Researcher: A tryptophan stands out on this helical site, with two phenylalanines nearby. The target is a ferritin-like protein from Actinomycetaceae, possibly just one domain, and the binder is a 93-residue minibinder.

Target: MKNMSNKVVEDALQQGLVDLNALALQGKQIHWNLEGEGFQVLHEFLDTIITLARTSYDDLAERLVAIGGQPDGRAKTIADTTVLKPLDKGYIQVKKGYEVYEAALMAVSNKMKEFIPAVDDVDPLSSDLLIGTARELEKQAWFLRAHLGRLGK

Starting binder: DEDDEGVTPEEREEIAKELEKVMKEAEELWKKVEKDPEFVKRNIKFAVNFKLITLLYEVFKEGGLSYKTQKELVERIKEFIEDLSEDYEAYLQ

In silico complex, binder last:
Amino acid sequence: MKNMSNKVVEDALQQGLVDLNALALQGKQIHWNLEGEGFQVLHEFLDTIITLARTSYDDLAERLVAIGGQPDGRAKTIADTTVLKPLDKGYIQVKKGYEVYEAALMAVSNKMKEFIPAVDDVDPLSSDLLIGTARELEKQAWFLRAHLGRLGK
Amino acid sequence: DEDDEGVTPEEREEIAKELEKVMKEAEELWKKVEKDPEFVKRNIKFAVNFKLITLLYEVFKEGGLSYKTQKELVERIKEFIEDLSEDYEAYLQ
Repeated sequence: MKNMSNKVVEDALQQGLVDLNALALQGKQIHWNLEGEGFQVLHEFLDTIITLARTSYDDLAERLVAIGGQPDGRAKTIADTTVLKPLDKGYIQVKKGYEVYEAALMAVSNKMKEFIPAVDDVDPLSSDLLIGTARELEKQAWFLRAHLGRLGK
Repeated sequence: DEDDEGVTPEEREEIAKELEKVMKEAEELWKKVEKDPEFVKRNIKFAVNFKLITLLYEVFKEGGLSYKTQKELVERIKEFIEDLSEDYEAYLQ
């Protein structure tokens, strides 16, 4: 069943589900600790984005099972292997919240894009899933940048 | 930011009217589509994107978006309308 071609697809799906899980956790961490003017809009943006992140990592995990892999979503695995930089504990100012989460969205998208060419050579269905996911992450990052421009000006 | 430099009052009014127009179109389309919960459930990205658009549109109504951002939001809403229309029409087939 498994071979080297399957391995690259499994690695991509596993990395994606881990990073999307971390993205959802960091979204909630920021959501709970926001302070400052304009926090209400970012508060709602984060919950909205988390909804899609959770749907997306479930899609990746289910695809991983479908191709014979075993998703590893344990908390230690997420913490040890995510590409996301850890957040500091404590209150986060609204402008910083926008900046940190926009960067997180782009980091996850960029990591997925690194895998896409190799995955596409082997498993176009998994590649299509990664492409769609990365594209949505970048749309969300734009919404945060649009607000960041308002707050900084 | 730099995006209001050189923008005429006519251009500001034109983009604001265009934004209001496309937002109304998006709202009307979403109102039809959201009545089909199976489609929404299978395509949650549209609910997410519509909410994000709505939140940014509220900032526009408060006077909080630059000319450049209003133009970008118009394009995002047009993209949303096109994508949602295409996917929903395909789903109904």

How do they meet?

Modeller: The binder's third helix lies across target F45, T48, L52 and F143, while its fourth covers that tryptophan, W142. All structures and binding effects here are computed, not measured. Each trial changes the baseline, the best binder so far.

Researcher: Would you expect L52F/L56N to destabilise the complex?

Modeller: Yes, the prediction is severe destabilisation, with no reliable placement of the binder. Binder L52 normally touches target F45, T48 and F143, and binder L56 touches target W142, F143, A146 and H147. Added bulk or lost hydrophobic contact could each be responsible.

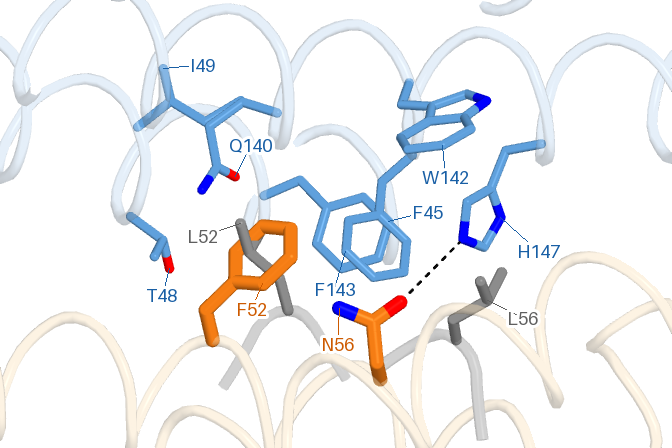
L52F/L56N near target F45, W142 and F143, with old side chains gray, new ones orange and target residues blue. Here and below, any dashes link polar atoms that lie close in one sampled model; some don't hold up in repeat predictions, and the text doesn't count them.

Researcher: Could L52H weaken the interaction?

Modeller: Yes, it is predicted to. Histidine keeps target F45 and F143, reaches I49 and hydrogen-bonds to T48 and Q140. Those bonds apparently don't repay the cost of putting a polar ring between phenylalanines.

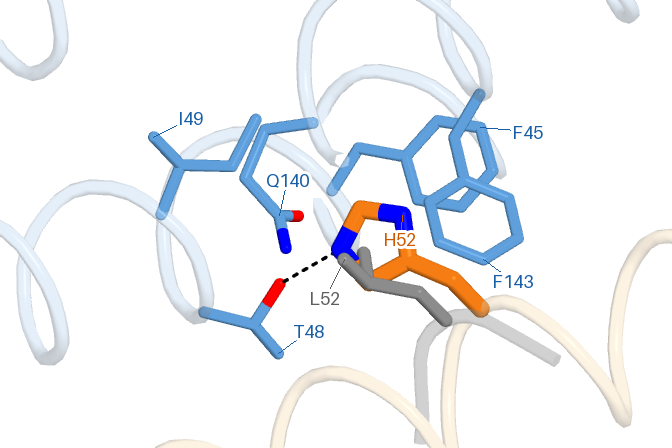
L52H with target F45, T48, Q140 and F143.

Researcher: In what direction, if any, would K45F move binding?

Modeller: Sharply downward in the prediction, which finds no trustworthy arrangement. The binder's lysine lies against target L52 and E136. Its flexible, positively tipped chain probably suits that hydrophobic and acidic pairing better than a rigid ring.

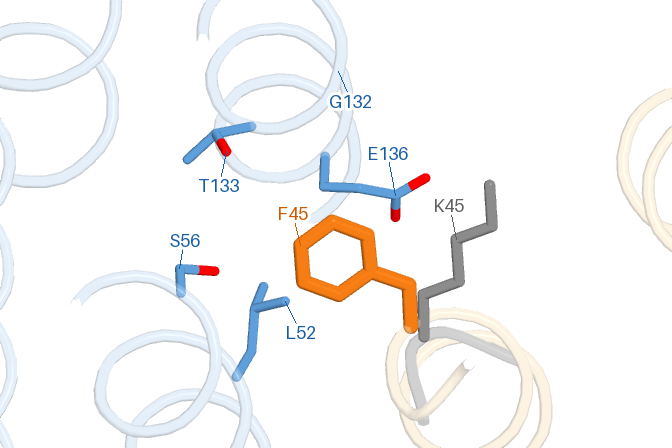
K45F with target L52 and E136.

Researcher: Is L56R bad news for binding?

Modeller: Yes, very bad in the model, and the binder's position becomes uncertain. The leucine nestles among target W142, F143, A146 and H147, a largely nonpolar patch that seems ill suited to a long, charged side chain.

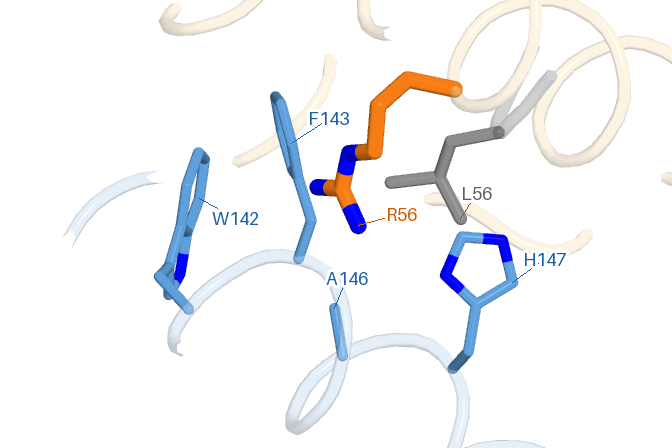
L56R with target W142, F143, A146 and H147.

Researcher: Would E79L make the complex less stable?

Modeller: No, predicted stability stays about the same. The glutamate only grazes target K139, and leucine finds no lasting partner, so this position seems peripheral. The baseline keeps E79.

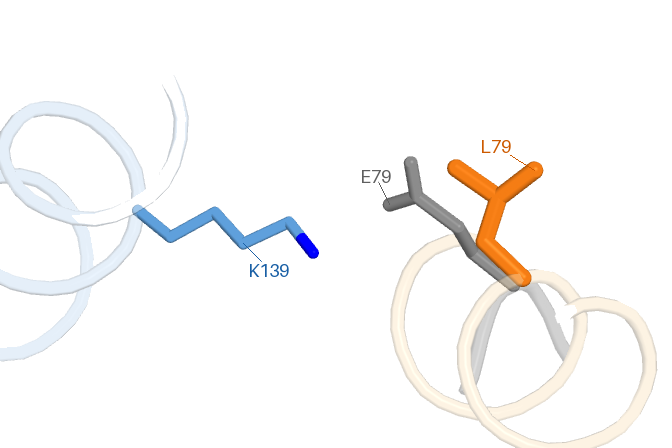
E79L with target K139.

Researcher: Could R76D loosen the interaction?

Modeller: Yes, greatly, according to the prediction, which cannot place the binder with confidence. Arginine rests against target W142. Aspartate is short and negative, probably a poor cover for an electron-rich ring.

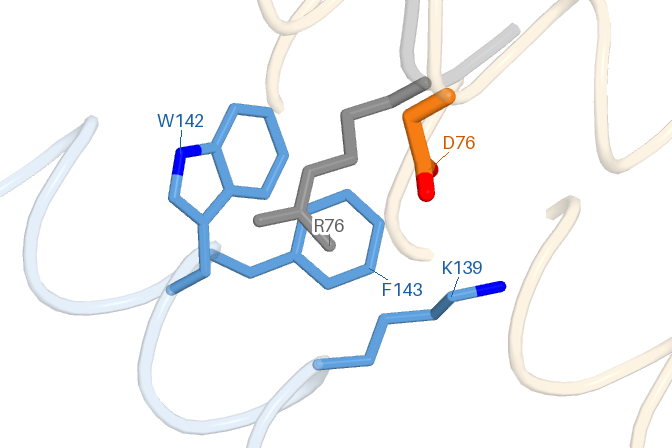
R76D with target K139, W142 and F143.

Researcher: Which way would R76H move binding?

Modeller: Upward, as predicted. Histidine keeps arginine's contact with target W142, so the contacts alone don't explain the gain. Its compact ring may fit the tryptophan more neatly, while offering a flat face that aspartate lacks. R76H joins the baseline.

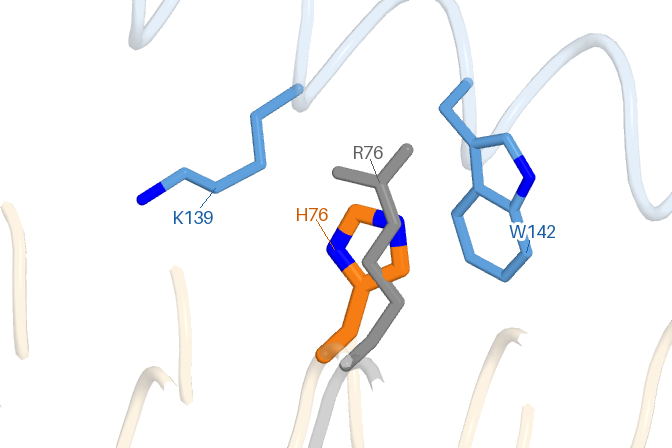
R76H with target K139 and W142.

Researcher: Is K45R/L55I bad news?

Modeller: Yes, predicted binding falls a long way. Arginine only brushes target L52 and E136, where lysine sits closely. Isoleucine retains leucine's contacts with target E44 and F45, and binder N49 gains a hydrogen bond to target Q140. The looser fit at binder position 45 is a suspect, but neither change is isolated.

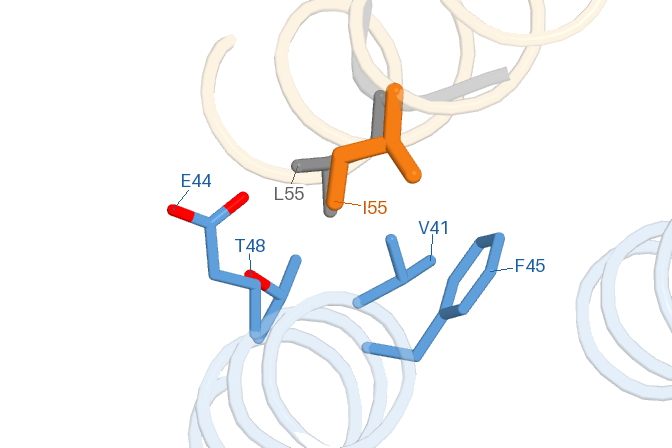
L55I with target V41, E44, F45 and T48.

Researcher: Would you expect V48I to destabilise the complex?

Modeller: Yes, the modelled complex is much less stable. Valine touches target T48, T51 and L52, whereas isoleucine misses T51. Binder K45 also loses target L52, although binder N49 bonds to target Q140. The extra carbon may disturb how the helix sits.

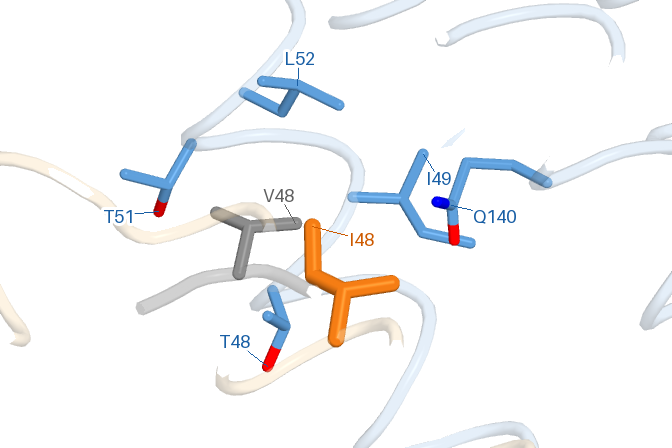
V48I with target T48, T51 and L52.

Researcher: Could V48Q weaken the interaction?

Modeller: Yes, the expected loss is large, and no dependable complex emerges. Glutamine is longer and more polar than valine. As with isoleucine, the space against target T48, T51 and L52 may be too tight.

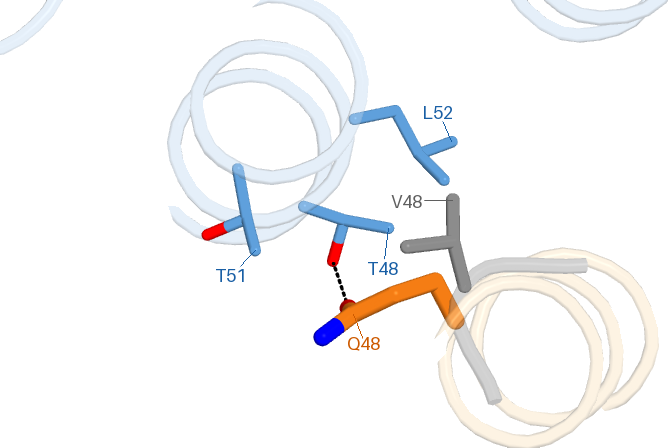
V48Q with target T48, T51 and L52.

Researcher: Where would F46Y/L73F take binding?

Modeller: Upward in the prediction. At binder position 73, leucine touches target W142, while phenylalanine reaches F143 too. Neither residue at binder position 46 makes lasting target contact. Elsewhere, binder D83 gains a salt bridge to target R135, and binder V48 loses target T51. Broader aromatic contact is a plausible cause, but the changes come together, and both enter the baseline.

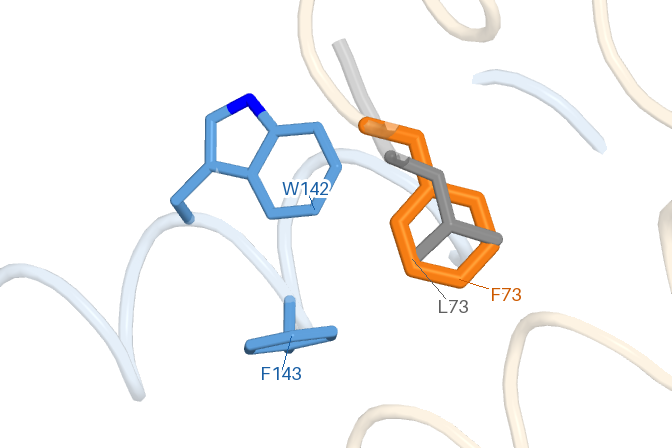
L73F with target W142 and F143.

Researcher: Does L56V spell trouble for binding?

Modeller: Yes, serious trouble in the model. Valine keeps target F143 and A146 but loses W142 and H147, and binder F73 slips off target F143. Being hydrophobic seems insufficient here without leucine's reach.

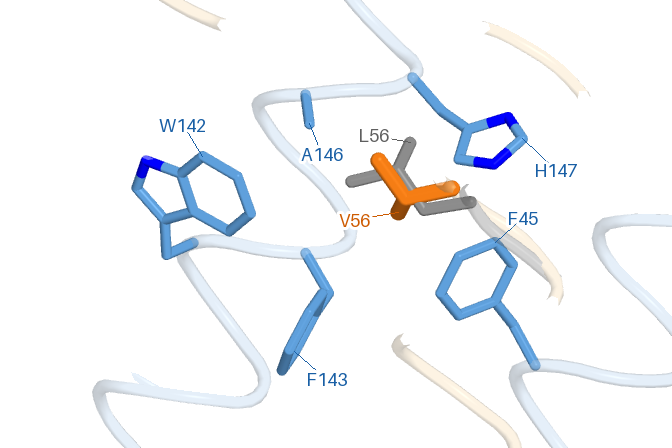
L56V with target W142, F143, A146 and H147.

Researcher: Would L52D/L55N destabilise the complex?

Modeller: Yes, heavily, the prediction says. Aspartate stays against target F45 and F143 and hydrogen-bonds to Q140, but loses T48. Asparagine gives up target E44 and F45 and just skims H147. Binder K45 and V48 lose target L52, and binder T69 loses target W142. Although binder N49 also bonds to target Q140, polar groups seem a poor trade for these leucines, whichever matters more.

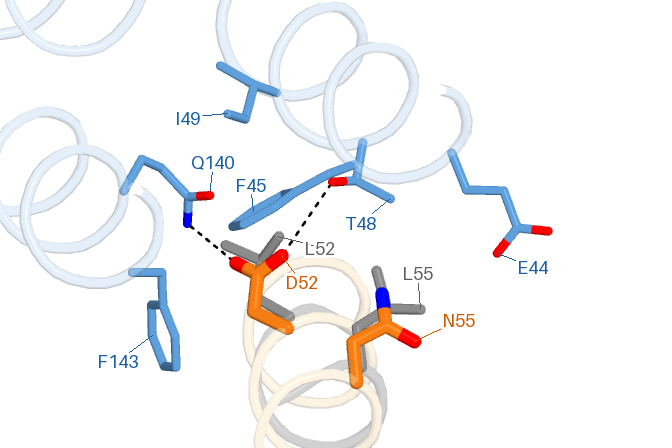
L52D/L55N with target E44, F45, Q140 and F143.

Researcher: Could L56R weaken the interaction on the present baseline?

Modeller: Yes, the predicted loss is again large, with no credible binding position. Even with H76 and F73 on the binder, the patch around target W142 and F143 appears to favor leucine over a charged residue.

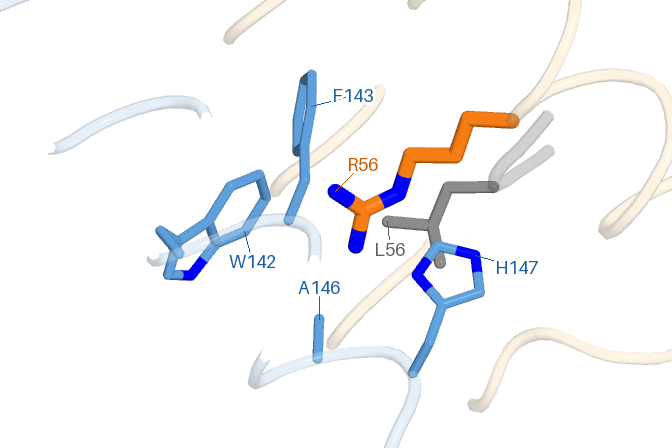
L56R with target W142, F143, A146 and H147.

Researcher: In what direction would K32E/V48I move binding?

Modeller: Downward, as modelled. Binder position 32 has no steady hold on the target with either residue. Isoleucine keeps target T48 and L52 and this time adds T51, yet binder K45 again loses target L52, and binder T69 loses target W142. Displacement of neighbours would fit both isoleucine trials, though K32E may contribute.

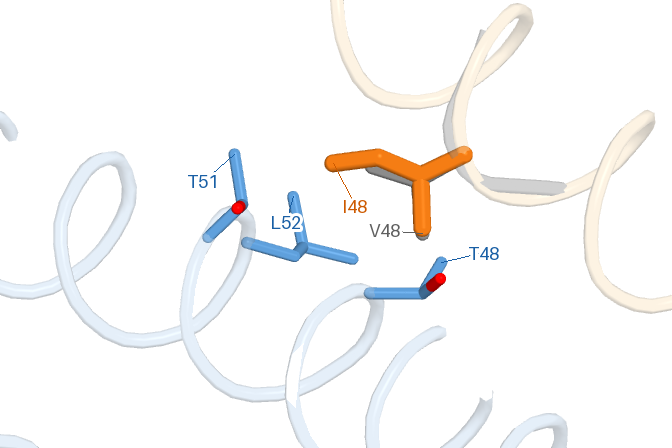
V48I with target T48, T51 and L52.

Researcher: Is F73W bad news for binding?

Modeller: Yes, very bad in the prediction, which leaves the binder's placement unresolved. Phenylalanine fits against target W142 and F143, and tryptophan's double ring is probably too big for that space.

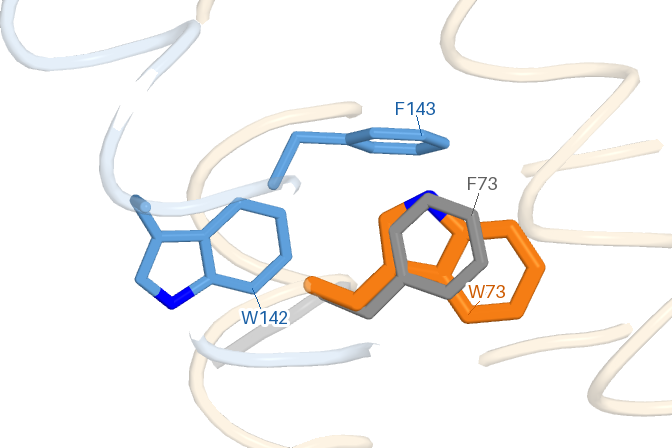
F73W with target W142 and F143.

Researcher: Would you expect L52A to destabilise the complex?

Modeller: No, it is predicted to stabilise it. Alanine keeps target F45 and F143 while giving up T48 and Q140. Binder N49 gains a hydrogen bond to target Q140, binder L55 swaps target E44 for V41, and binder K45 loses target L52. That bond also appears in poorer designs, so it is not enough alone. A small nonpolar residue may let the helix settle, without the bulk or polarity of the other replacements. L52A joins the baseline.

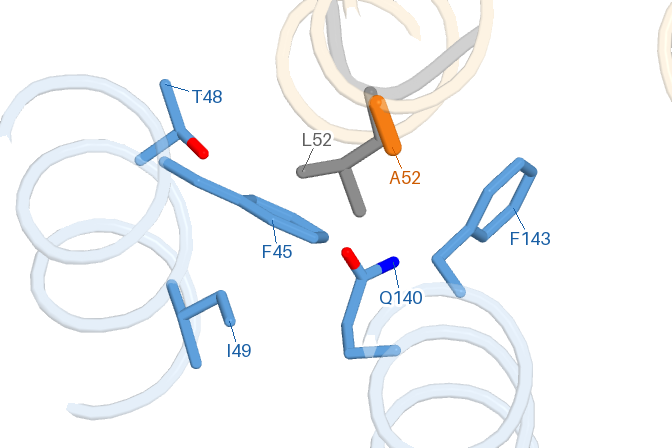
L52A with target F45, T48, Q140 and F143.

Researcher: Which design comes out best overall?

Modeller: The one carrying F46Y/L52A/L73F/R76H. It is predicted to bind far better than the start, with a confidently modelled interface.

Final binder: DEDDEGVTPEEREEIAKELEKVMKEAEELWKKVEKDPEFVKRNIKYAVNFKAITLLYEVFKEGGLSYKTQKEFVEHIKEFIEDLSEDYEAYLQ

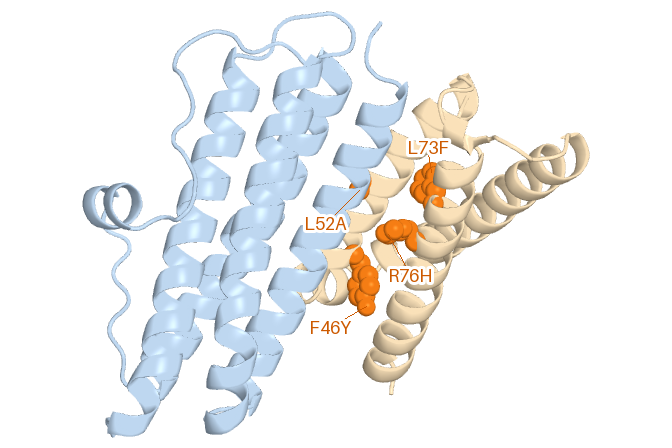
The whole final complex, with the target pale blue, the binder pale orange and side chains that differ from the start as orange spheres.

Researcher: What does this target want from a binder?

Modeller: The predictions favor a closely fitted, mostly nonpolar surface around target F45, W142 and F143. On the binder's third helix, that means valine at 48, alanine at 52 and leucine at 56, with I53 and L55 alongside. On its fourth, they favor single rings against target W142: histidine at 76 and phenylalanine at 73, the latter introduced only together with F46Y.

Around that core, the favored design keeps binder K45 against target E136, binder N49 hydrogen-bonded to target E136 and Q140, and binder K51 in a salt bridge with target E44. The predictions argue against polar or charged residues at binder positions 52 and 56, a shorter side chain at 56, larger ones at 48, phenylalanine at 45, tryptophan at 73 and aspartate at 76.